# Redesigning a nanobody against NrdH-redoxin

A tyrosine on a helix of the bacterial protein NrdH-redoxin marks the site this nanobody addresses. An aspartate and an arginine precede it, and a β-sheet lies alongside.

Target sequence: MSPPQNVKKPLLSAGNWANQPPAHRVTLLTKDGCHLCEDARAVVTAACRDTGSEFTEVDITTDSALLRDYANYIPVVFVDGAPWDQLRIDEQRLRNMLG

Starting nanobody: QVQLQESGGGLVQAGGSLRLSCAASGSISSFFSVDWDRQAPGKQRELVATINAFGGTNYADSVKGRFTISRDNAKNTVYLQMNSLKPEDTAVYYCNAIRISPGGERTDYWGQGTQVTVSS

Predicted starting complex, target first:
Amino acid sequence: MSPPQNVKKPLLSAGNWANQPPAHRVTLLTKDGCHLCEDARAVVTAACRDTGSEFTEVDITTDSALLRDYANYIPVVFVDGAPWDQLRIDEQRLRNMLG
Amino acid sequence: QVQLQESGGGLVQAGGSLRLSCAASGSISSFFSVDWDRQAPGKQRELVATINAFGGTNYADSVKGRFTISRDNAKNTVYLQMNSLKPEDTAVYYCNAIRISPGGERTDYWGQGTQVTVSS
């Protein structure tokens, strides 16, 4: 398991040792030229950084099934493999889910 | 490892109905897409219907209004309700599912197919 990315660590912690797993793993489906996707990327980046989660962005144009099935839904957020939300991604709701 | 098993195929007269099932050996809630495809002898395989993780559906023009795809996450099963069947619907029907890992890797799951034969 890779070290967590964008994790805010406390300056003092009992048992602070080398690696901690990410709190959650987020998958963000997007495509180029998608204005809502730019907003979602910023939200997901900040929320993951602040909660000790990681995310991966998947460009749906690289997969014909994803493009077919998600073109009208992007940006789409999955959390830990489960569908979570689409289109306008609310930062506070996401932080609450990941926190 | 999740496995998919189709059932519900058979012989039916034109105008009749069948419901196909695609039962998974594990949870389907994390499937990003589930498709029904079909292939008739001597023809290219074609997409019939698809359902995404949010319940959004798409259909081939040839089946719109006659076929309905649905999912039941509690039963780990995806259905294809086929009404007003025509001889042109005769084919082997396959289900296929896609999962994307949190790391972005695609995994495909395949059924073995079920025969649907529509007599005139």

Numbering runs sequentially along each chain, not by an antibody scheme. All structures and binding outcomes here are computational estimates, and none has been measured. Each round makes replacements in the parent sequence, the best nanobody so far.

At the outset, the binder's CDR1 and CDR2 loops meet target R68, D69 and Y70, and binder F54 extends across the sheet. CDR3 reaches target R25, D63 and L66.

## Round 1: G103H and R106H

G103H and R106H, both in CDR3, are together predicted to be very harmful. Binder G103 only grazes target T56, but R106 forms a salt bridge with target D63, which a shorter, mostly neutral histidine would struggle to keep. The variant has no reliable modelled placement, so this explanation is tentative.

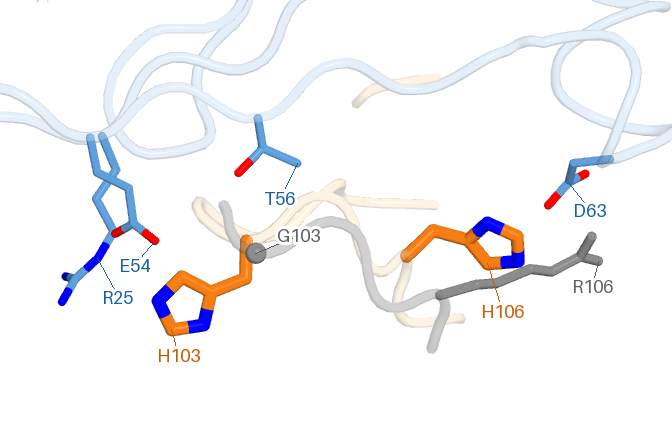
R106H and G103H near target R25, T56 and D63, with old side chains gray, new ones orange and target residues blue. Throughout, dashed lines are the polar contacts of just the one model drawn; the text counts only contacts that most of the models share.

## Round 2: N52L

N52L, in CDR2, scores far below the parent sequence. Leucine rests against target Y70 and Y73 but cannot make the asparagine's hydrogen bond to the backbone of target D69. Binder S33 and T50 also lose hydrogen bonds, to target D69 and R68 respectively. In this setting, the new hydrophobic contact apparently fails to repay the polar losses.

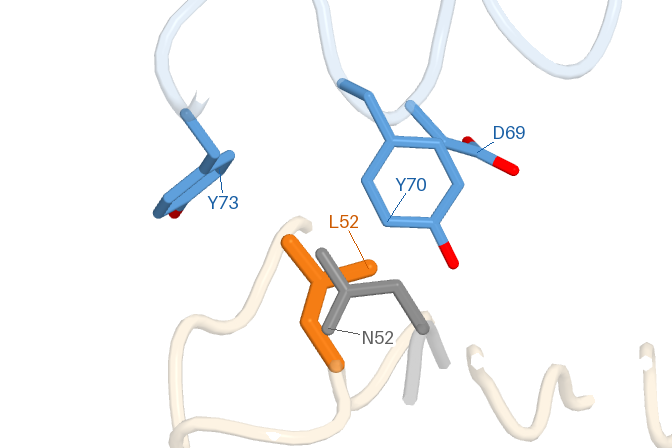
N52L beside target D69, Y70 and Y73.

## Round 3: D35W and N52Y

With D35W in CDR1 and N52Y in CDR2, the nanobody is much less likely to bind, by the model. Large rings replace binder side chains that form a salt bridge with target R68 and a hydrogen bond to target D69. Crowding is plausible, but no dependable complex emerges to show it.

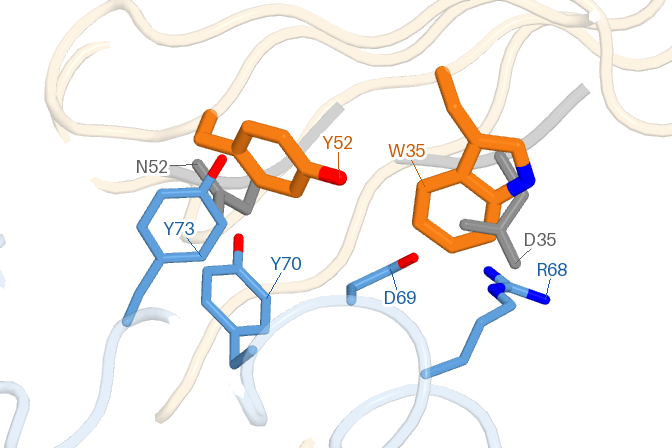
N52Y and D35W near target R68, D69, Y70 and Y73.

## Round 4: F32A

The CDR1 replacement F32A is predicted to be helpful. The phenylalanine lies against target L29, L66 and F78. Alanine gives up the leucines, keeps F78 and the backbone hydrogen bond to target Y70, and now nestles against Y70 too.

Elsewhere, binder A53 and F54 leave target F78, F54 reaches target Q86, and binder P102 switches its backbone hydrogen bond from target T56 to T27. The smaller side chain may let the whole nanobody settle differently. F32A joins the parent sequence.

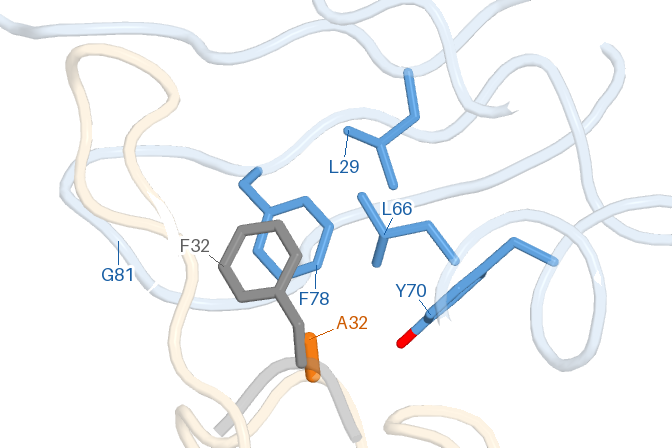
F32A among target L29, L66, Y70 and F78.

## Round 5: T50N and N52W

The CDR2 pair T50N and N52W scores far below the parent sequence. Tryptophan reaches target V76 and hydrogen-bonds to target Q86, but both positions lose their hydrogen bonds to target D69, and binder N50 finds no stable partner. The salt bridge to target R68 and binder A32's backbone bond to target Y70 also vanish, suggesting a disrupted hold on the helix.

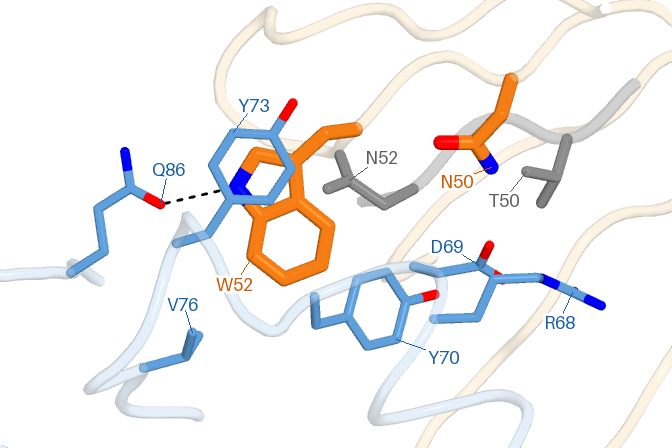
N52W and T50N near target D69, Y70, V76 and Q86.

## Round 6: P102V

P102V, in CDR3, is predicted to be harmful. Valine keeps the contacts with target R25 and D80 but loses target G81 and the backbone hydrogen bond to target T27. Proline's ring restricts the backbone and may hold the loop in a shape that suits the sheet.

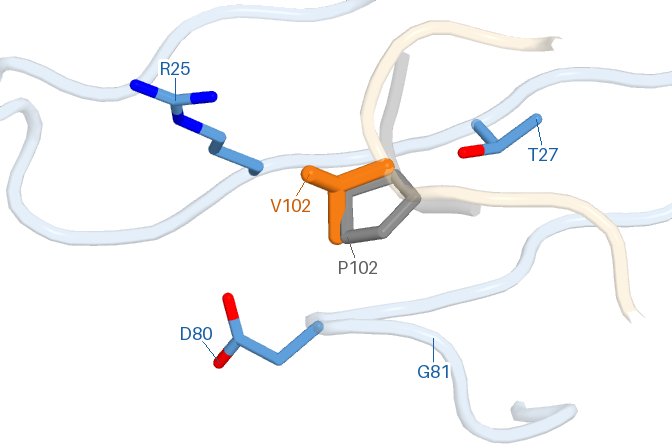
P102V beside target R25, T27, D80 and G81.

## Round 7: G104Y

G104Y makes binding less likely, by the model. This CDR3 glycine skims target T27, T56 and V58. Tyrosine leans on V58, but binder P102 loses its backbone bond to T27, so the added bulk may displace the loop.

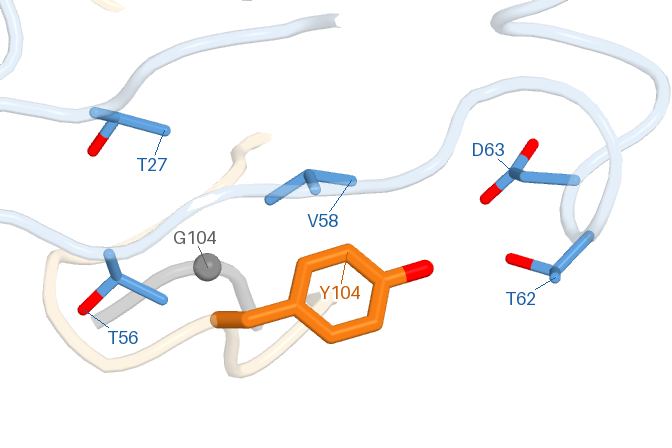
G104Y near target T27, T56 and V58.

## Round 8: P102F and G103A

Combining P102F and G103A gives a design that scores below the parent sequence. Phenylalanine keeps target R25 and the backbone bond to T27, while trading target D80 and G81 for V26, E54, F55 and T56. Binder A103 makes only glancing contact. The contacts offer no clear explanation, though both replacements alter the loop's backbone preferences.

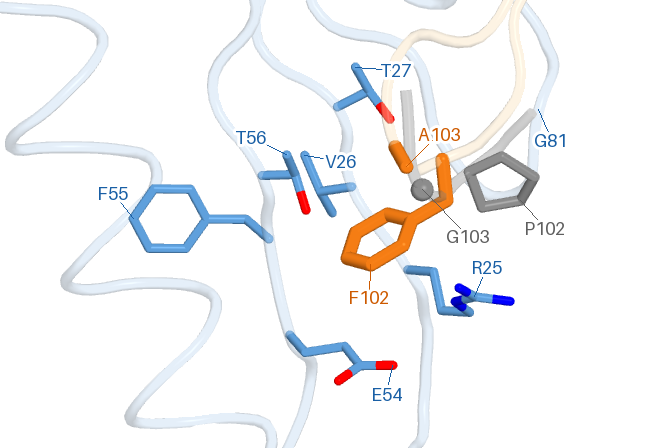
P102F and G103A near target R25, T27, F55 and T56.

## Round 9: A32L and G103L

A32L and G103L are jointly predicted to be very harmful. Binder L32 retains target Y70 and F78 and adds L66, while binder I100 shifts from that leucine to target V58. Binder L103 meets target R25. Renewed bulk at position 32 may compete with I100 for space, but the lost glycine could also be responsible.

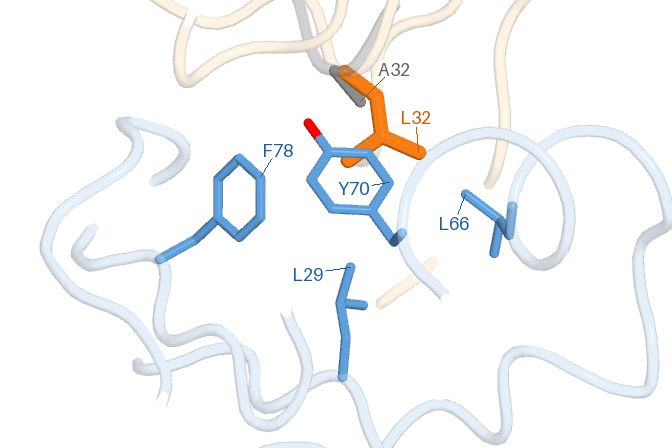
A32L among target L29, L66, Y70 and F78.

## Round 10: S33N

S33N, in CDR1, scores far below the parent sequence. Like serine, asparagine hydrogen-bonds to target D69, and it also presses against that residue. These contacts do not explain the drop, although the larger amide may fit poorly so close to the helix.

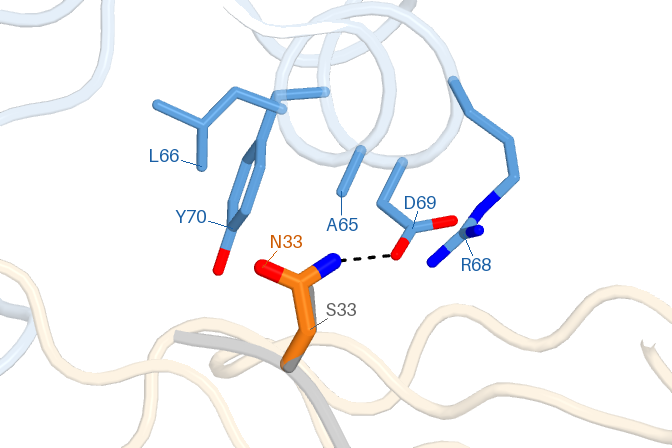
S33N beside target R68, D69 and Y70.

## Round 11: N52L and G56Q

With N52L and G56Q in CDR2, the nanobody is more likely to bind, by the model. Leucine trades the hydrogen bond to target D69's backbone for side-chain contact with D69, and stays against target Y70 and Y73. Binder G56 scarcely reaches Y73, whereas glutamine lies along it and hydrogen-bonds to target Q86.

Binder S101 gains a backbone bond to target T27, while binder S33 and T50 lose their bonds to target D69 and binder F54 leaves target Y70. N52L alone scores poorly in round 2, so the glutamine, the intervening F32A or both may account for the difference. Both replacements are carried forward.

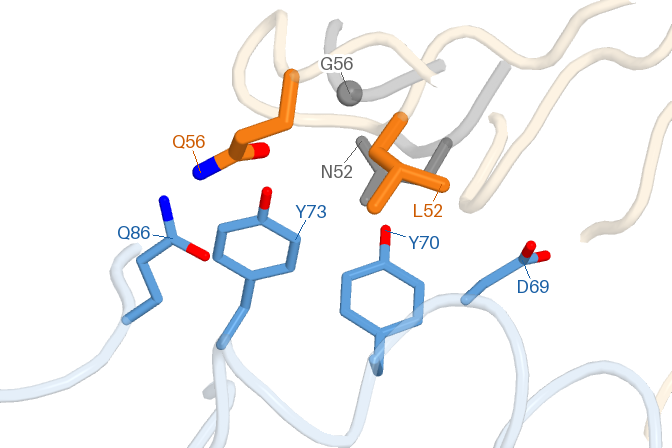
N52L and G56Q with target D69, Y70, Y73 and Q86.

## Round 12: S101D and P102R

The CDR3 replacements S101D and P102R are predicted to be harmful. Both positions lose their backbone hydrogen bonds to target T27. Arginine forms a salt bridge with target D80, but also brings positive charge close to target R25. Repulsion and lost backbone bonding probably outweigh the new ion pair.

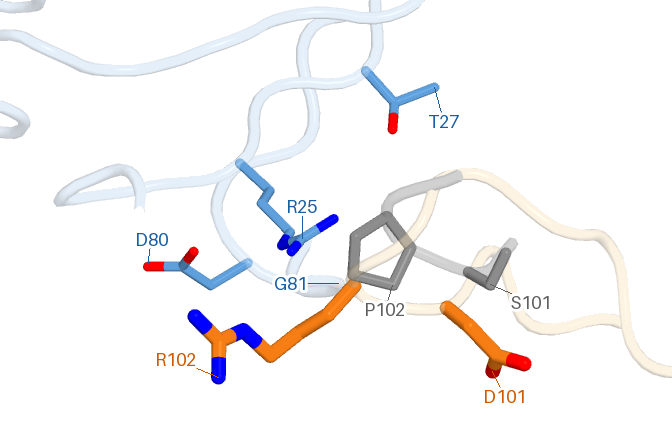
P102R and S101D near target R25, T27 and D80.

## Round 13: S30I and D35Q

S30I with D35Q, both in CDR1, scores above the parent sequence. Binder position 30 only brushes target G81 and P83, before and after. Binder D35 pairs with target R68 but sits near the negative charge of target D69. Neutral glutamine hydrogen-bonds to R68 without that repulsion, a plausible source of the gain, although it is not tested alone. Both enter the parent sequence.

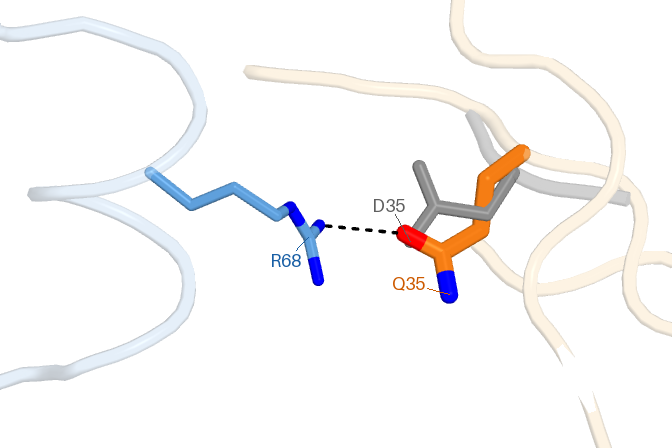
D35Q beside target R68.

## Round 14: I30K and F54L

Introducing I30K in CDR1 and F54L in CDR2 makes binding less likely, by the model. Lysine gains a hydrogen bond to the backbone of target D80 and contact with target G81 and A82. Binder F54 spans target P83 through Q86, but leucine misses W84, and binder I100 loses target F78. Reduced coverage of the sheet may be the cost.

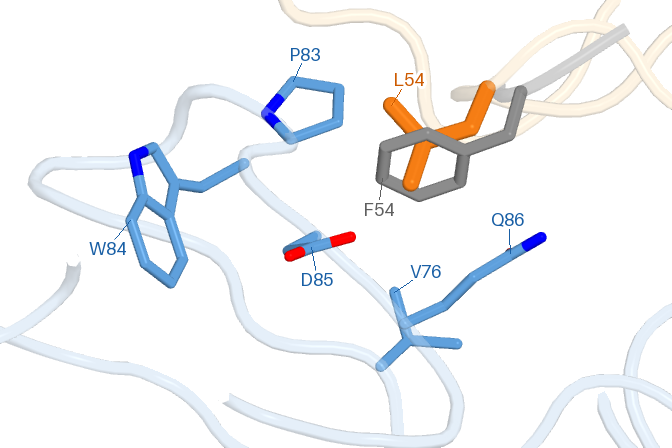
F54L near target P83, W84, D85 and Q86.

## Round 15: F54H

F54H on its own is predicted to be harmful. Histidine keeps target D85 and hydrogen-bonds to target Q86, but loses target P83 and W84. This stretch of strand seems to suit a broad, nonpolar ring better than a smaller, polar one.

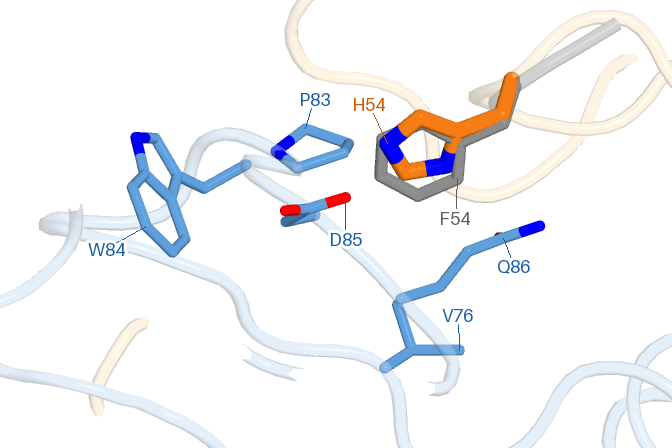
F54H near target P83, W84, D85 and Q86.

## Round 16: L52F and F54S

The design carrying L52F and F54S scores far below the parent sequence. Binder F52 meets the same target residues as leucine, while S54 abandons the strand apart from a faint touch on target Q86. Hydrogen bonds from binder Q35 to target R68 and binder A53 to target Y70 disappear, and binder R106 approaches the like-charged R68. Losing the ring at 54 probably contributes, as may the extra bulk at 52.

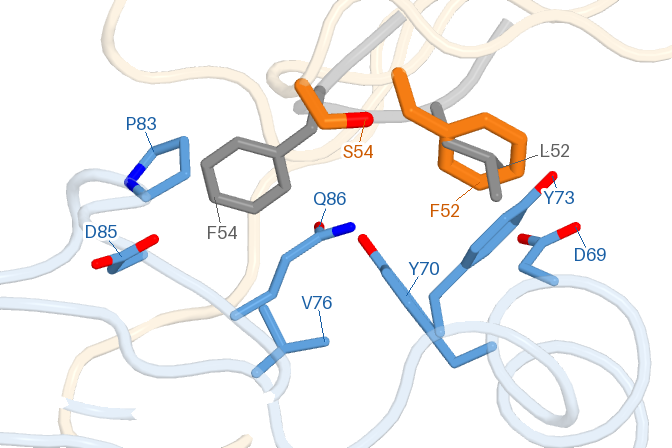
L52F and F54S near target Y70, Y73, P83 and Q86.

## Round 17: I30S and L52N

Restoring two starting residues through I30S and L52N is predicted to be harmless, with about the same outcome. Asparagine regains its bond to the backbone of target D69, and binder S33 and T50 bond to D69 again. In exchange, contacts with target Y73 and F78 thin out, and binder S101 loses its bond to target T27. Binder position 30 remains peripheral.

The polar and hydrophobic arrangements seem comparable here, which points to Q56 and Q35 as the likelier sources of the earlier gains. The parent sequence is retained.

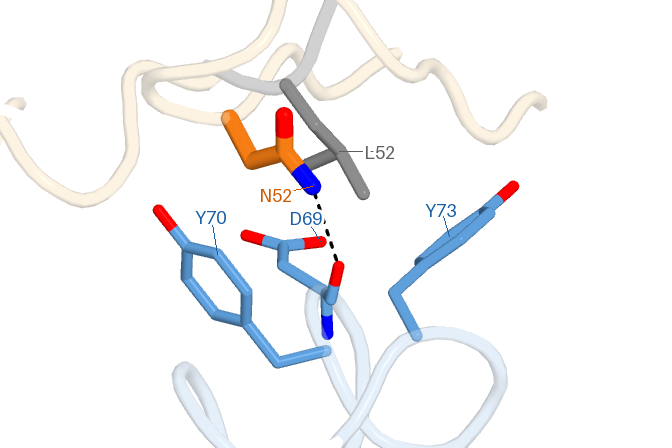
L52N beside target D69, Y70 and Y73.

## Round 18: F54E and P102L

F54E together with P102L leaves the nanobody much less likely to bind, by the model. No trustworthy complex is predicted, so the reasons are uncertain. Glutamate would replace a nonpolar ring with negative charge near target D85, while leucine removes the proline that sits against target R25, D80 and G81.

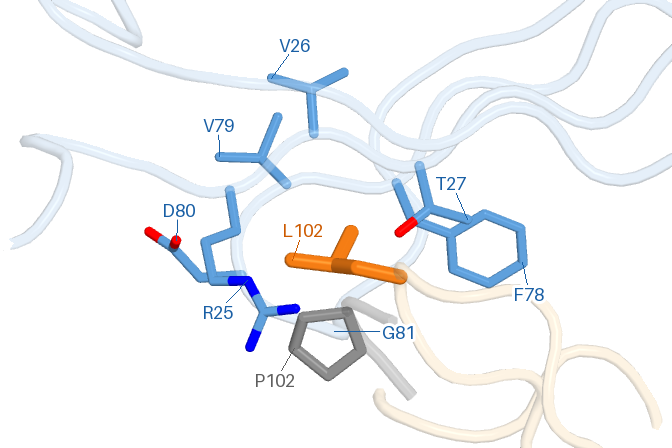
P102L, laid onto the parent sequence's pose, near target R25, T27, D80 and G81.

## The resulting design

The best design comes from round 13 and carries S30I, F32A, D35Q, N52L and G56Q. It scores far above the starting nanobody, and its interface is predicted with confidence.

Final nanobody: QVQLQESGGGLVQAGGSLRLSCAASGSISIFASVQWDRQAPGKQRELVATILAFGQTNYADSVKGRFTISRDNAKNTVYLQMNSLKPEDTAVYYCNAIRISPGGERTDYWGQGTQVTVSS

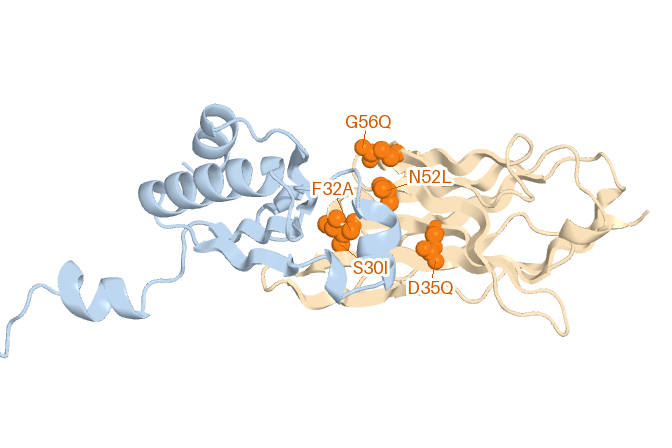
The final complex, with the target pale blue, the binder pale orange and side chains that differ from the start as orange spheres.

## What this target wants from a binder

At the target helix, the predictions favor small side chains: alanine at binder position 32 and serine at 33. The backbones of binder A32 and A53 hydrogen-bond to target Y70. Neutral glutamine at binder 35 appears to suit the opposite charges of target R68 and D69, with framework L47 also resting against R68. Binder 52 can be leucine or asparagine once A32 and Q56 are present, with Q56 lying against target Y73.

On the sheet, the predictions favor phenylalanine at binder 54, covering target P83 through Q86, and proline at binder 102, where the loop backbone bonds to target T27. They also support keeping binder I100 against target L66 and F78, and R106 paired with target D63, though neither is tested alone.

Avoid aromatic rings at binder 52, smaller or polar residues at 54, and side chains on the CDR3 glycines 103 and 104. Every design with such a replacement scores below its parent sequence, although many carry a second change. An added contact is predicted to be worth little when it disturbs those around it.